Designing a minibinder against a BsuBI/PstI family restriction endonuclease

The starting design was a 91-residue minibinder that laid its first helix across a largely hydrophobic surface of the target, a BsuBI/PstI family type II restriction endonuclease from Enterobacteriaceae. All structures and binding changes described here were predicted by computation, and none was observed in an experiment.

Target sequence: PGPSSTIAKAVIEVFATNFLKNPTVLWLSESGNKVVAQDDVLAKALGLNIDASKALPDIILIDLGEDRTGSDMLVVFTEVVATDGPINRERKVTLTHLAIDAGFSEKNLAFLTAFMDRSALPFKKAIPELAWGSYAWFASEPEHLIDLRDGYPVKISQRK

Starting binder sequence: RRRRRTREFSFDLDDPDEYFRFQILVILLALVFAFNSDDDDDVEFVIPFRKDGRDYVLRIATANGRLRVTLTDGDGDTRTVKPLQVFSLLN

Computed backbone of the complex, before any changes:
Amino acid sequence: PGPSSTIAKAVIEVFATNFLKNPTVLWLSESGNKVVAQDDVLAKALGLNIDASKALPDIILIDLGEDRTGSDMLVVFTEVVATDGPINRERKVTLTHLAIDAGFSEKNLAFLTAFMDRSALPFKKAIPELAWGSYAWFASEPEHLIDLRDGYPVKISQRK
Amino acid sequence: RRRRRTREFSFDLDDPDEYFRFQILVILLALVFAFNSDDDDDVEFVIPFRKDGRDYVLRIATANGRLRVTLTDGDGDTRTVKPLQVFSLLN
């Protein structure tokens, strides 16, 4: 079977295609501790030690970008909200610190909370906790993306 | 007292499929080591690779819970690099 969650499958198959330039799945956790390695060499080399980390999100996507130099590469940390909480401020800070310790720059990071549907209870409960500087997405409306922009206020006319 | 574990991989980066796998390996190792930084075992992955007819060695290691990535070129010159910087240096 594929991912155990419909939302997780939609993130990998639809969100990634719609919003990332050259995406691939680095990590997927399904109803437990499943790790999806990209390559047999990688799985053998690591011995699947990734399963021991409690800090990892439900999905990590890598957008390799257009030119393969790393300059427009993104690491997209994703939580799928079924029973767990969203990317909140504390979670975003923790993941950012870990990524910086791994040698990534903040500009190469993105944070996503994925839901089934905007009108359902999980989103209603999550919206006060969503971190500024993160994205929210709904599998039922896959062409739209909520950008909880962080930073200085920008006039509405300048956003258009 | 503790033994260093060394694991080795080899890539030909002139092959696009091998370059893709190289990129994923480097990214994953960097994240795994950062996420497991409280492990006091020293682990080193040695990744020889070739690009444009030149030989290189990338070393991704932990020492005292810290990630260290170094690139050695064919002349033996070694530099410390960030994971994403590796990709820009090769292009």

Along that helix, binder I27, L28, L31 and F35 met nonpolar target residues including L26, L42, L56, I62 and F104. The binder's first strand lay against target V41 and A45, while its second helix and tail reached the target loop carrying R68 and T69. Each mutant was made from, and compared with, the best design so far, called the template.

The mutation L31E was predicted to be severely damaging. Leucine had rested against target F104 from the main helix, and with glutamate the binder could not be placed reliably. The likely cause was the cost of taking a charged group out of water and burying it among hydrophobic side chains.

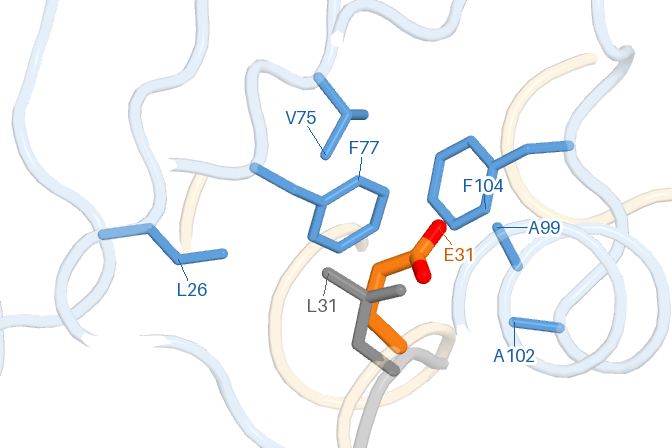
Binder L31E overlaid on the template's pose near target L26, F77 and F104, with the old side chain gray, the new one orange and target residues blue. Dashes in these pictures mark polar contacts in a single prediction; some don't hold up in repeat predictions, and the text doesn't count them.

F20Q ranked higher and became the template. Phenylalanine, early in the main helix, had touched target T24 and L64, and glutamine kept only L64. Elsewhere, binder N91 gained a further hydrogen bond and close contact with target R68. A flexible, polar side chain may have suited position 20 better than an aromatic ring.

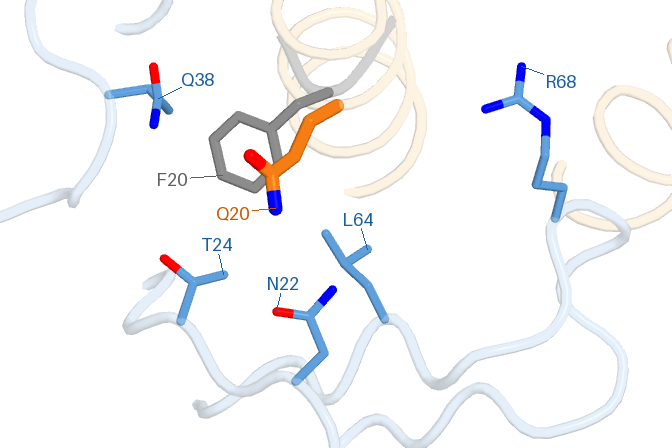
Binder F20Q beside target T24, L64 and R68.

The mutant combining L13D, A30M, F35M and P83H ranked far lower and had no dependable binding arrangement. In the template, binder F35 had nestled among target L56, F77, L95 and L98, binder A30 and P83 had lain along target residues 102 to 104, and binder L13 had grazed target R68. Losing the ring or crowding the small residues' sites could each have contributed.

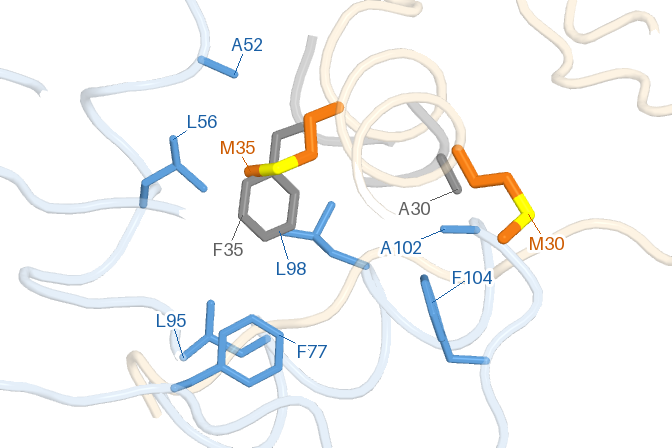
Binder F35M and A30M overlaid on the template's pose, near target L56, F77, L98 and F104.

Together, Y19V, L67V, K82E and N91K were predicted to be damaging. Binder Y19 and N91 had both hydrogen bonded to the backbone of target R68, and neither replacement did so. Binder V67 still reached target A102, while E82 drew back from target G103. Loosening the hold on target R68 was a plausible cause, although binder Q23 gained a bond to that backbone.

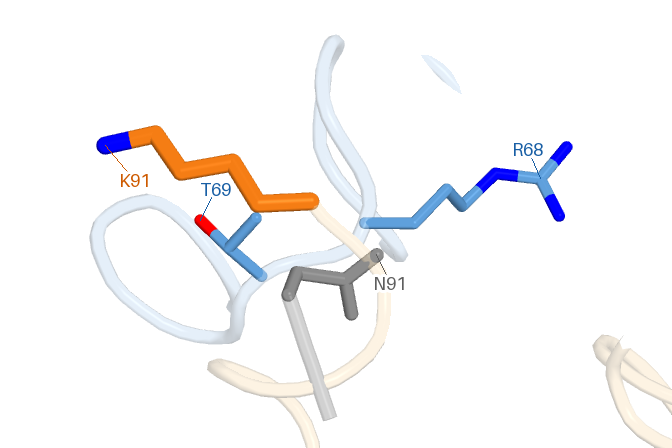
Binder N91K beside target R68 and T69.

F9L, Q20W, F33Y and N36D, made as a set, ranked lower. Binder L9 traded target K44 for V41 and A45, binder W20 added target D39, and position 33 stayed disengaged. Binder N36 had hydrogen bonded to the backbone of target N49, a link lost with aspartate, whose side chain cannot normally donate one. That loss or the return of a ring at position 20 might have been responsible.

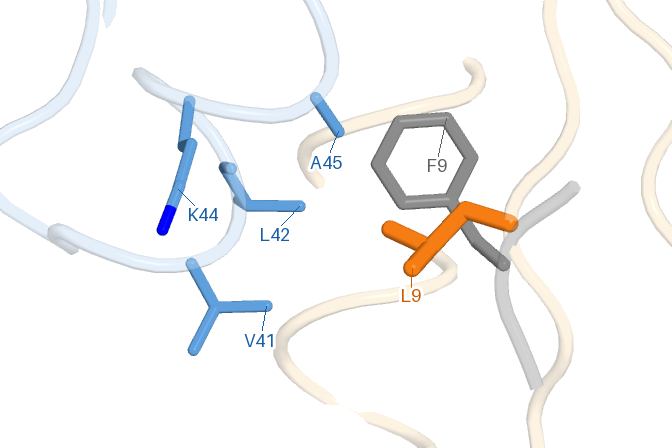
Binder F9L near target V41, K44 and A45.

F45Y was predicted to be tolerated, and the template stayed as it was. From the binder's second strand, either ring leaned on target L48, so the added hydroxyl appeared to offer neither a useful bond nor an obstacle.

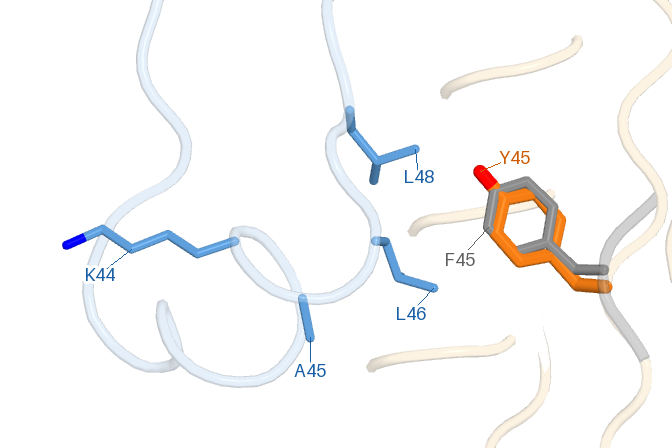
Binder F45Y near target L46 and L48.

At the same position, F45M ranked level with the template and was not kept. Methionine touched target L46 in place of L48. Exchanging one leucine neighbor for another suggested that this site did not require an aromatic ring.

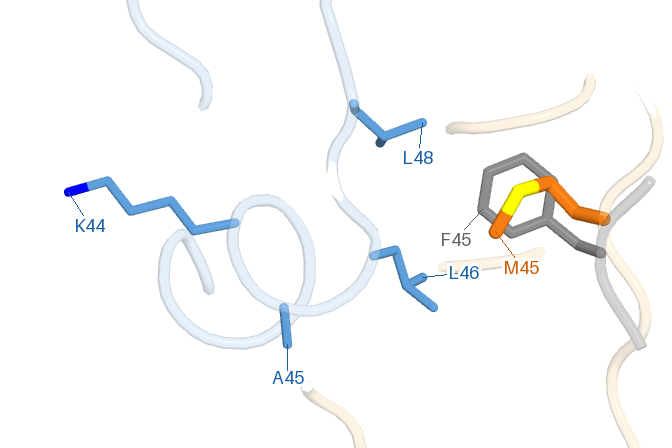
Binder F45M alongside target A45, L46 and L48.

V32I left the ranking about the same and was set aside. On the main helix, isoleucine preserved valine's contact with target I50 and also reached L48. There was evidently room for another methyl group, but filling it brought no predicted benefit.

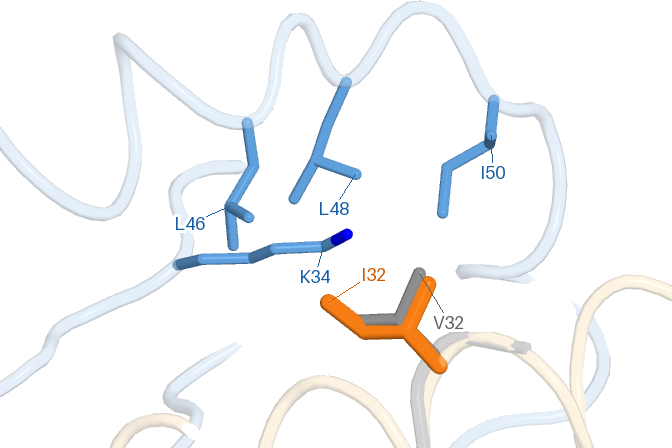
Binder V32I near target L48 and I50.

The second-strand mutation V43Y was predicted to be tolerated, without displacing the template. Neither valine nor tyrosine made lasting contact with the target, which probably explained why so large a change in size mattered so little.

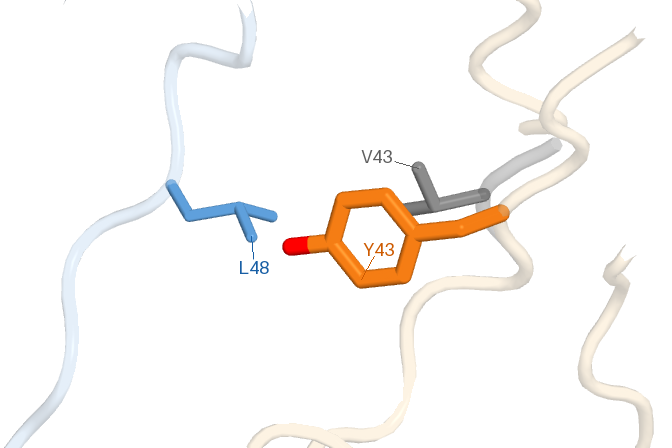
Binder V43Y shown with target L48.

With I24L, the mutant ranked about even, and the template was retained. Isoleucine on the main helix had met target T24, whereas leucine also reached L42 and I62, and binder R21 came against target D39. Moving the side chain's branch point broadened the contact without improving predicted binding.

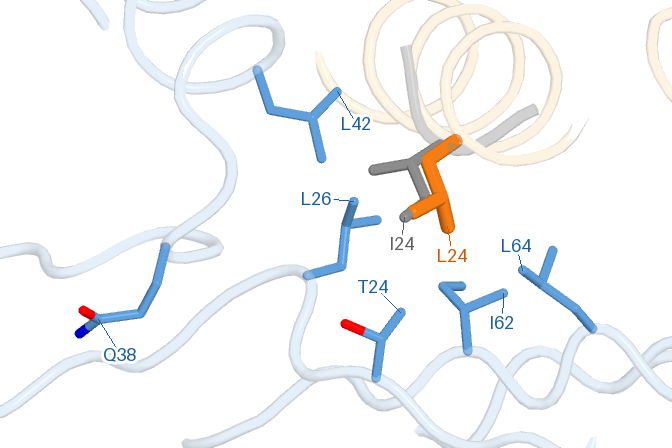
Binder I24L among target T24, L42 and I62.

The combination of Q20R, A30L, S37R and D41E was predicted to be advantageous, and all four mutations entered the template. Binder R20 stayed against target L64, and the larger L30 against target F104. Nearby, binder L31 gained target L26 and F77, and binder F33 gained target A102, although the second helix gave up some contact. The binder's loop residues R37 and E41 had no consistent partner on the target. The main helix may have seated more snugly, but no single mutation could be credited.

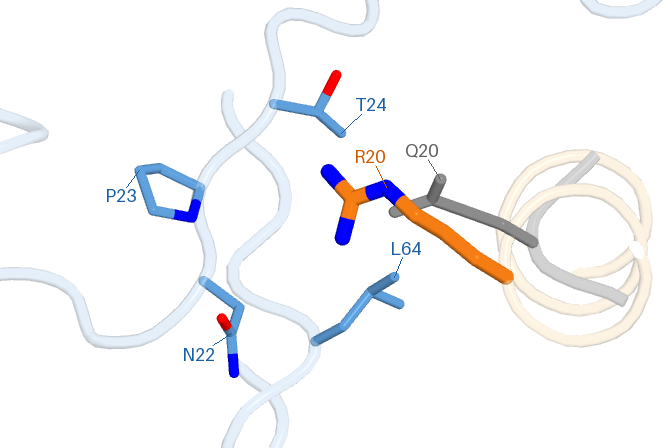
Binder Q20R near target N22, T24 and L64.

Against this new template, the mutant carrying R7K, Y19F, F45L and S88M ranked lower. Lacking tyrosine's hydroxyl, binder F19 still touched target R68 but no longer bonded to its backbone, and binder N91 let go of that arginine too. Binder L45 lost target L48. Gains included binder K7 against target L46 and a backbone hydrogen bond between binder M88 and target T69, but these apparently did not compensate.

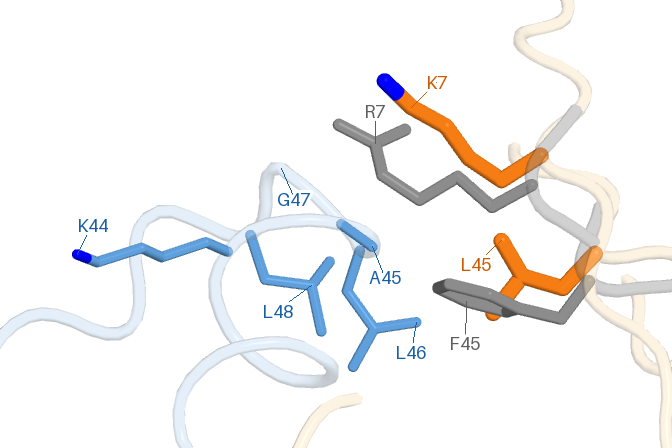
Binder R7K and F45L near target K44, L46 and L48.

Q23R was predicted to be tolerated and was not carried forward. Arginine kept this main-helix position against target L64 and added a hydrogen bond to its backbone, while binder S88 parted from target T69. The gain and loss may have offset each other.

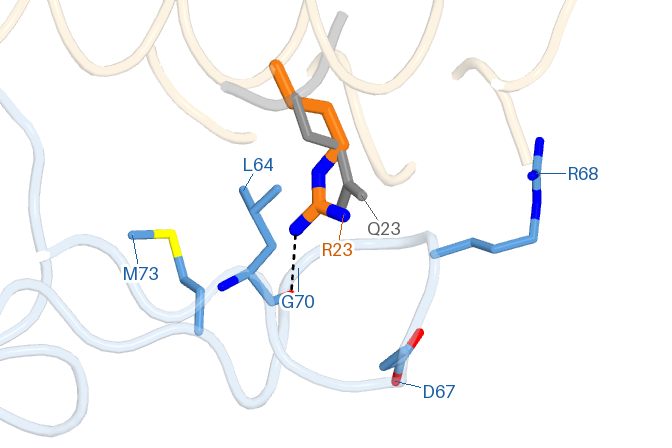
Binder Q23R near target L64, R68 and M73.

R21L made no real difference to the ranking, so the template stood. Arginine had lacked a stable target partner in the template, and leucine only brushed target D39. Although on the main helix, this position seemed too peripheral for its charge to matter much.

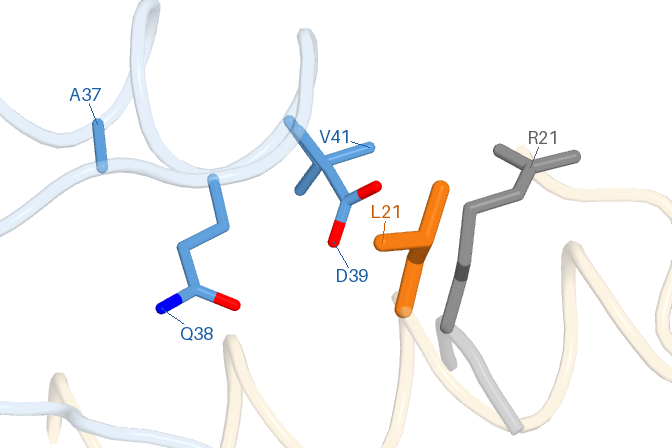
Binder R21L near target Q38, D39 and V41.

Making F9L, Y19W, F35V and P83W together was predicted to be damaging. Binder F35 had filled a pocket of target A55, L56, P57, F77, L95 and L98. The shorter valine picked up target A52 but no longer reached P57, F77 or L95. Binder W19 lost the hydrogen bond to target R68, and binder L30 and L31 also lost contacts, while positions 9 and 83 kept their partners. An underfilled pocket was thus one of several possible causes.

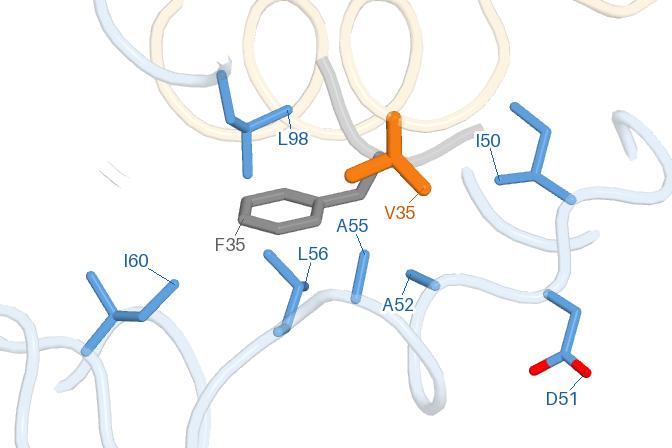
Binder F35V among target A52, A55, L56 and L98.

The mutant with F33L, A34F, N36Y and L84I ranked far lower. Binder L33 left target A102, and the bulky F34 met target D101 and A102 where alanine had touched L98. Binder Y36 settled against target I50, and binder I84 kept target F104. Both L31 and F35 of the binder lost target F77, suggesting that added bulk had propped the helix away from the hydrophobic surface.

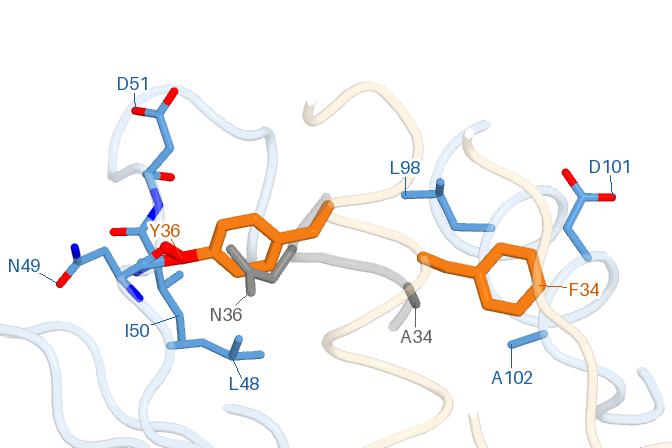
Binder N36Y and A34F near target I50, L98, D101 and A102.

R7E, R20F, Q23L and L30A were predicted to be strongly damaging as a group. Binder E7 formed a salt bridge with target K44, and positions 20 and 23 still touched target L64. However, binder A30 fell short of target F104, binder L31 lost target L26, and binder I24 lost target T24 and L64. Restoring the starting residues at 20 and 30 may have undone earlier gains, though their effects were not separated from the others.

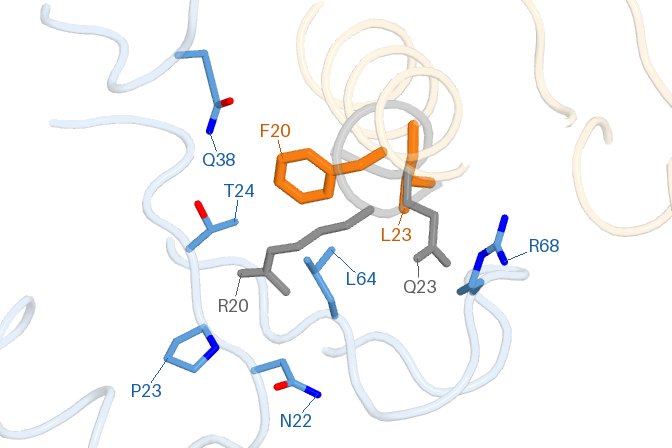
Binder R20F and Q23L near target T24, L64 and R68.

On its own, L67V ranked about the same as the template and was not adopted. Shortening this fourth-strand side chain removed its contact with target A102, which therefore seemed dispensable. This hinted that L67V was not the main liability in the earlier combination containing it, although the template had since changed.

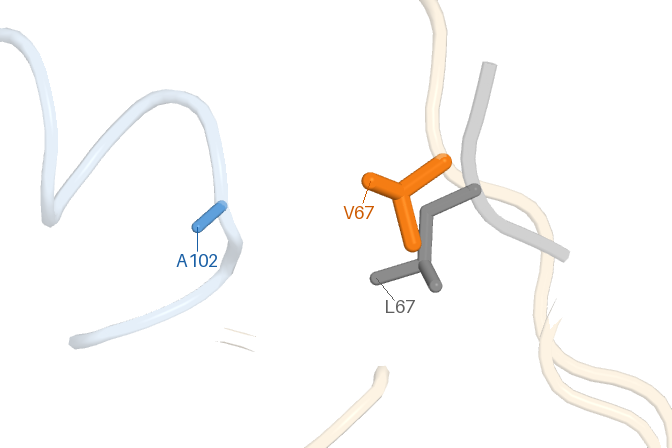
Binder L67V shown with target A102.

The best design overall was the template formed by Q20R, A30L, S37R and D41E. It differed from the start by F20R, A30L, S37R and D41E, ranked far higher than the start, and had a confidently predicted interface.

Final binder sequence: RRRRRTREFSFDLDDPDEYRRFQILVILLLLVFAFNRDDDEDVEFVIPFRKDGRDYVLRIATANGRLRVTLTDGDGDTRTVKPLQVFSLLN

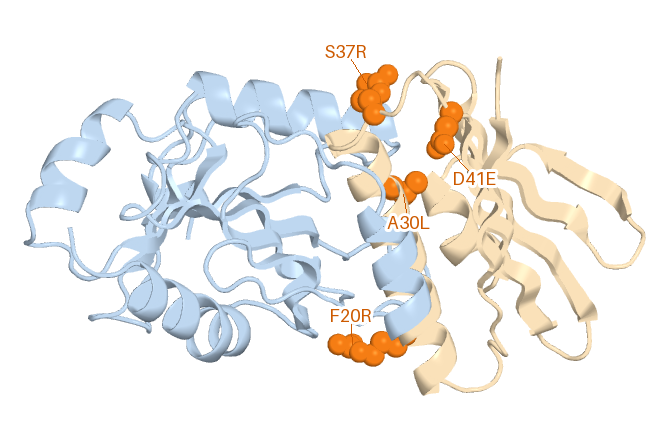
The final complex, with the target pale blue, the binder pale orange and side chains that differ from the start as orange spheres.

Against this target, the predictions favored a helix with a well-fitted hydrophobic face: aliphatic binder I27, L28, L30 and L31 over the patch around target L26, F77 and F104, and aromatic F35 in the pocket around target L56 and L95. They also favored hydrogen-bonding side chains, binder Y19 and N91, at the backbone of target R68, and a long polar residue at binder position 20. Binder positions 21, 23, 24, 32, 43, 45 and 67 accepted the single mutations tried, without gain. The clearest thing to avoid was a negative charge at binder position 31. Less certainly, since the evidence came from combined mutations, the predictions disfavored replacing F35 with a smaller side chain, adding bulk at A34, or removing the hydrogen-bonding groups that held target R68.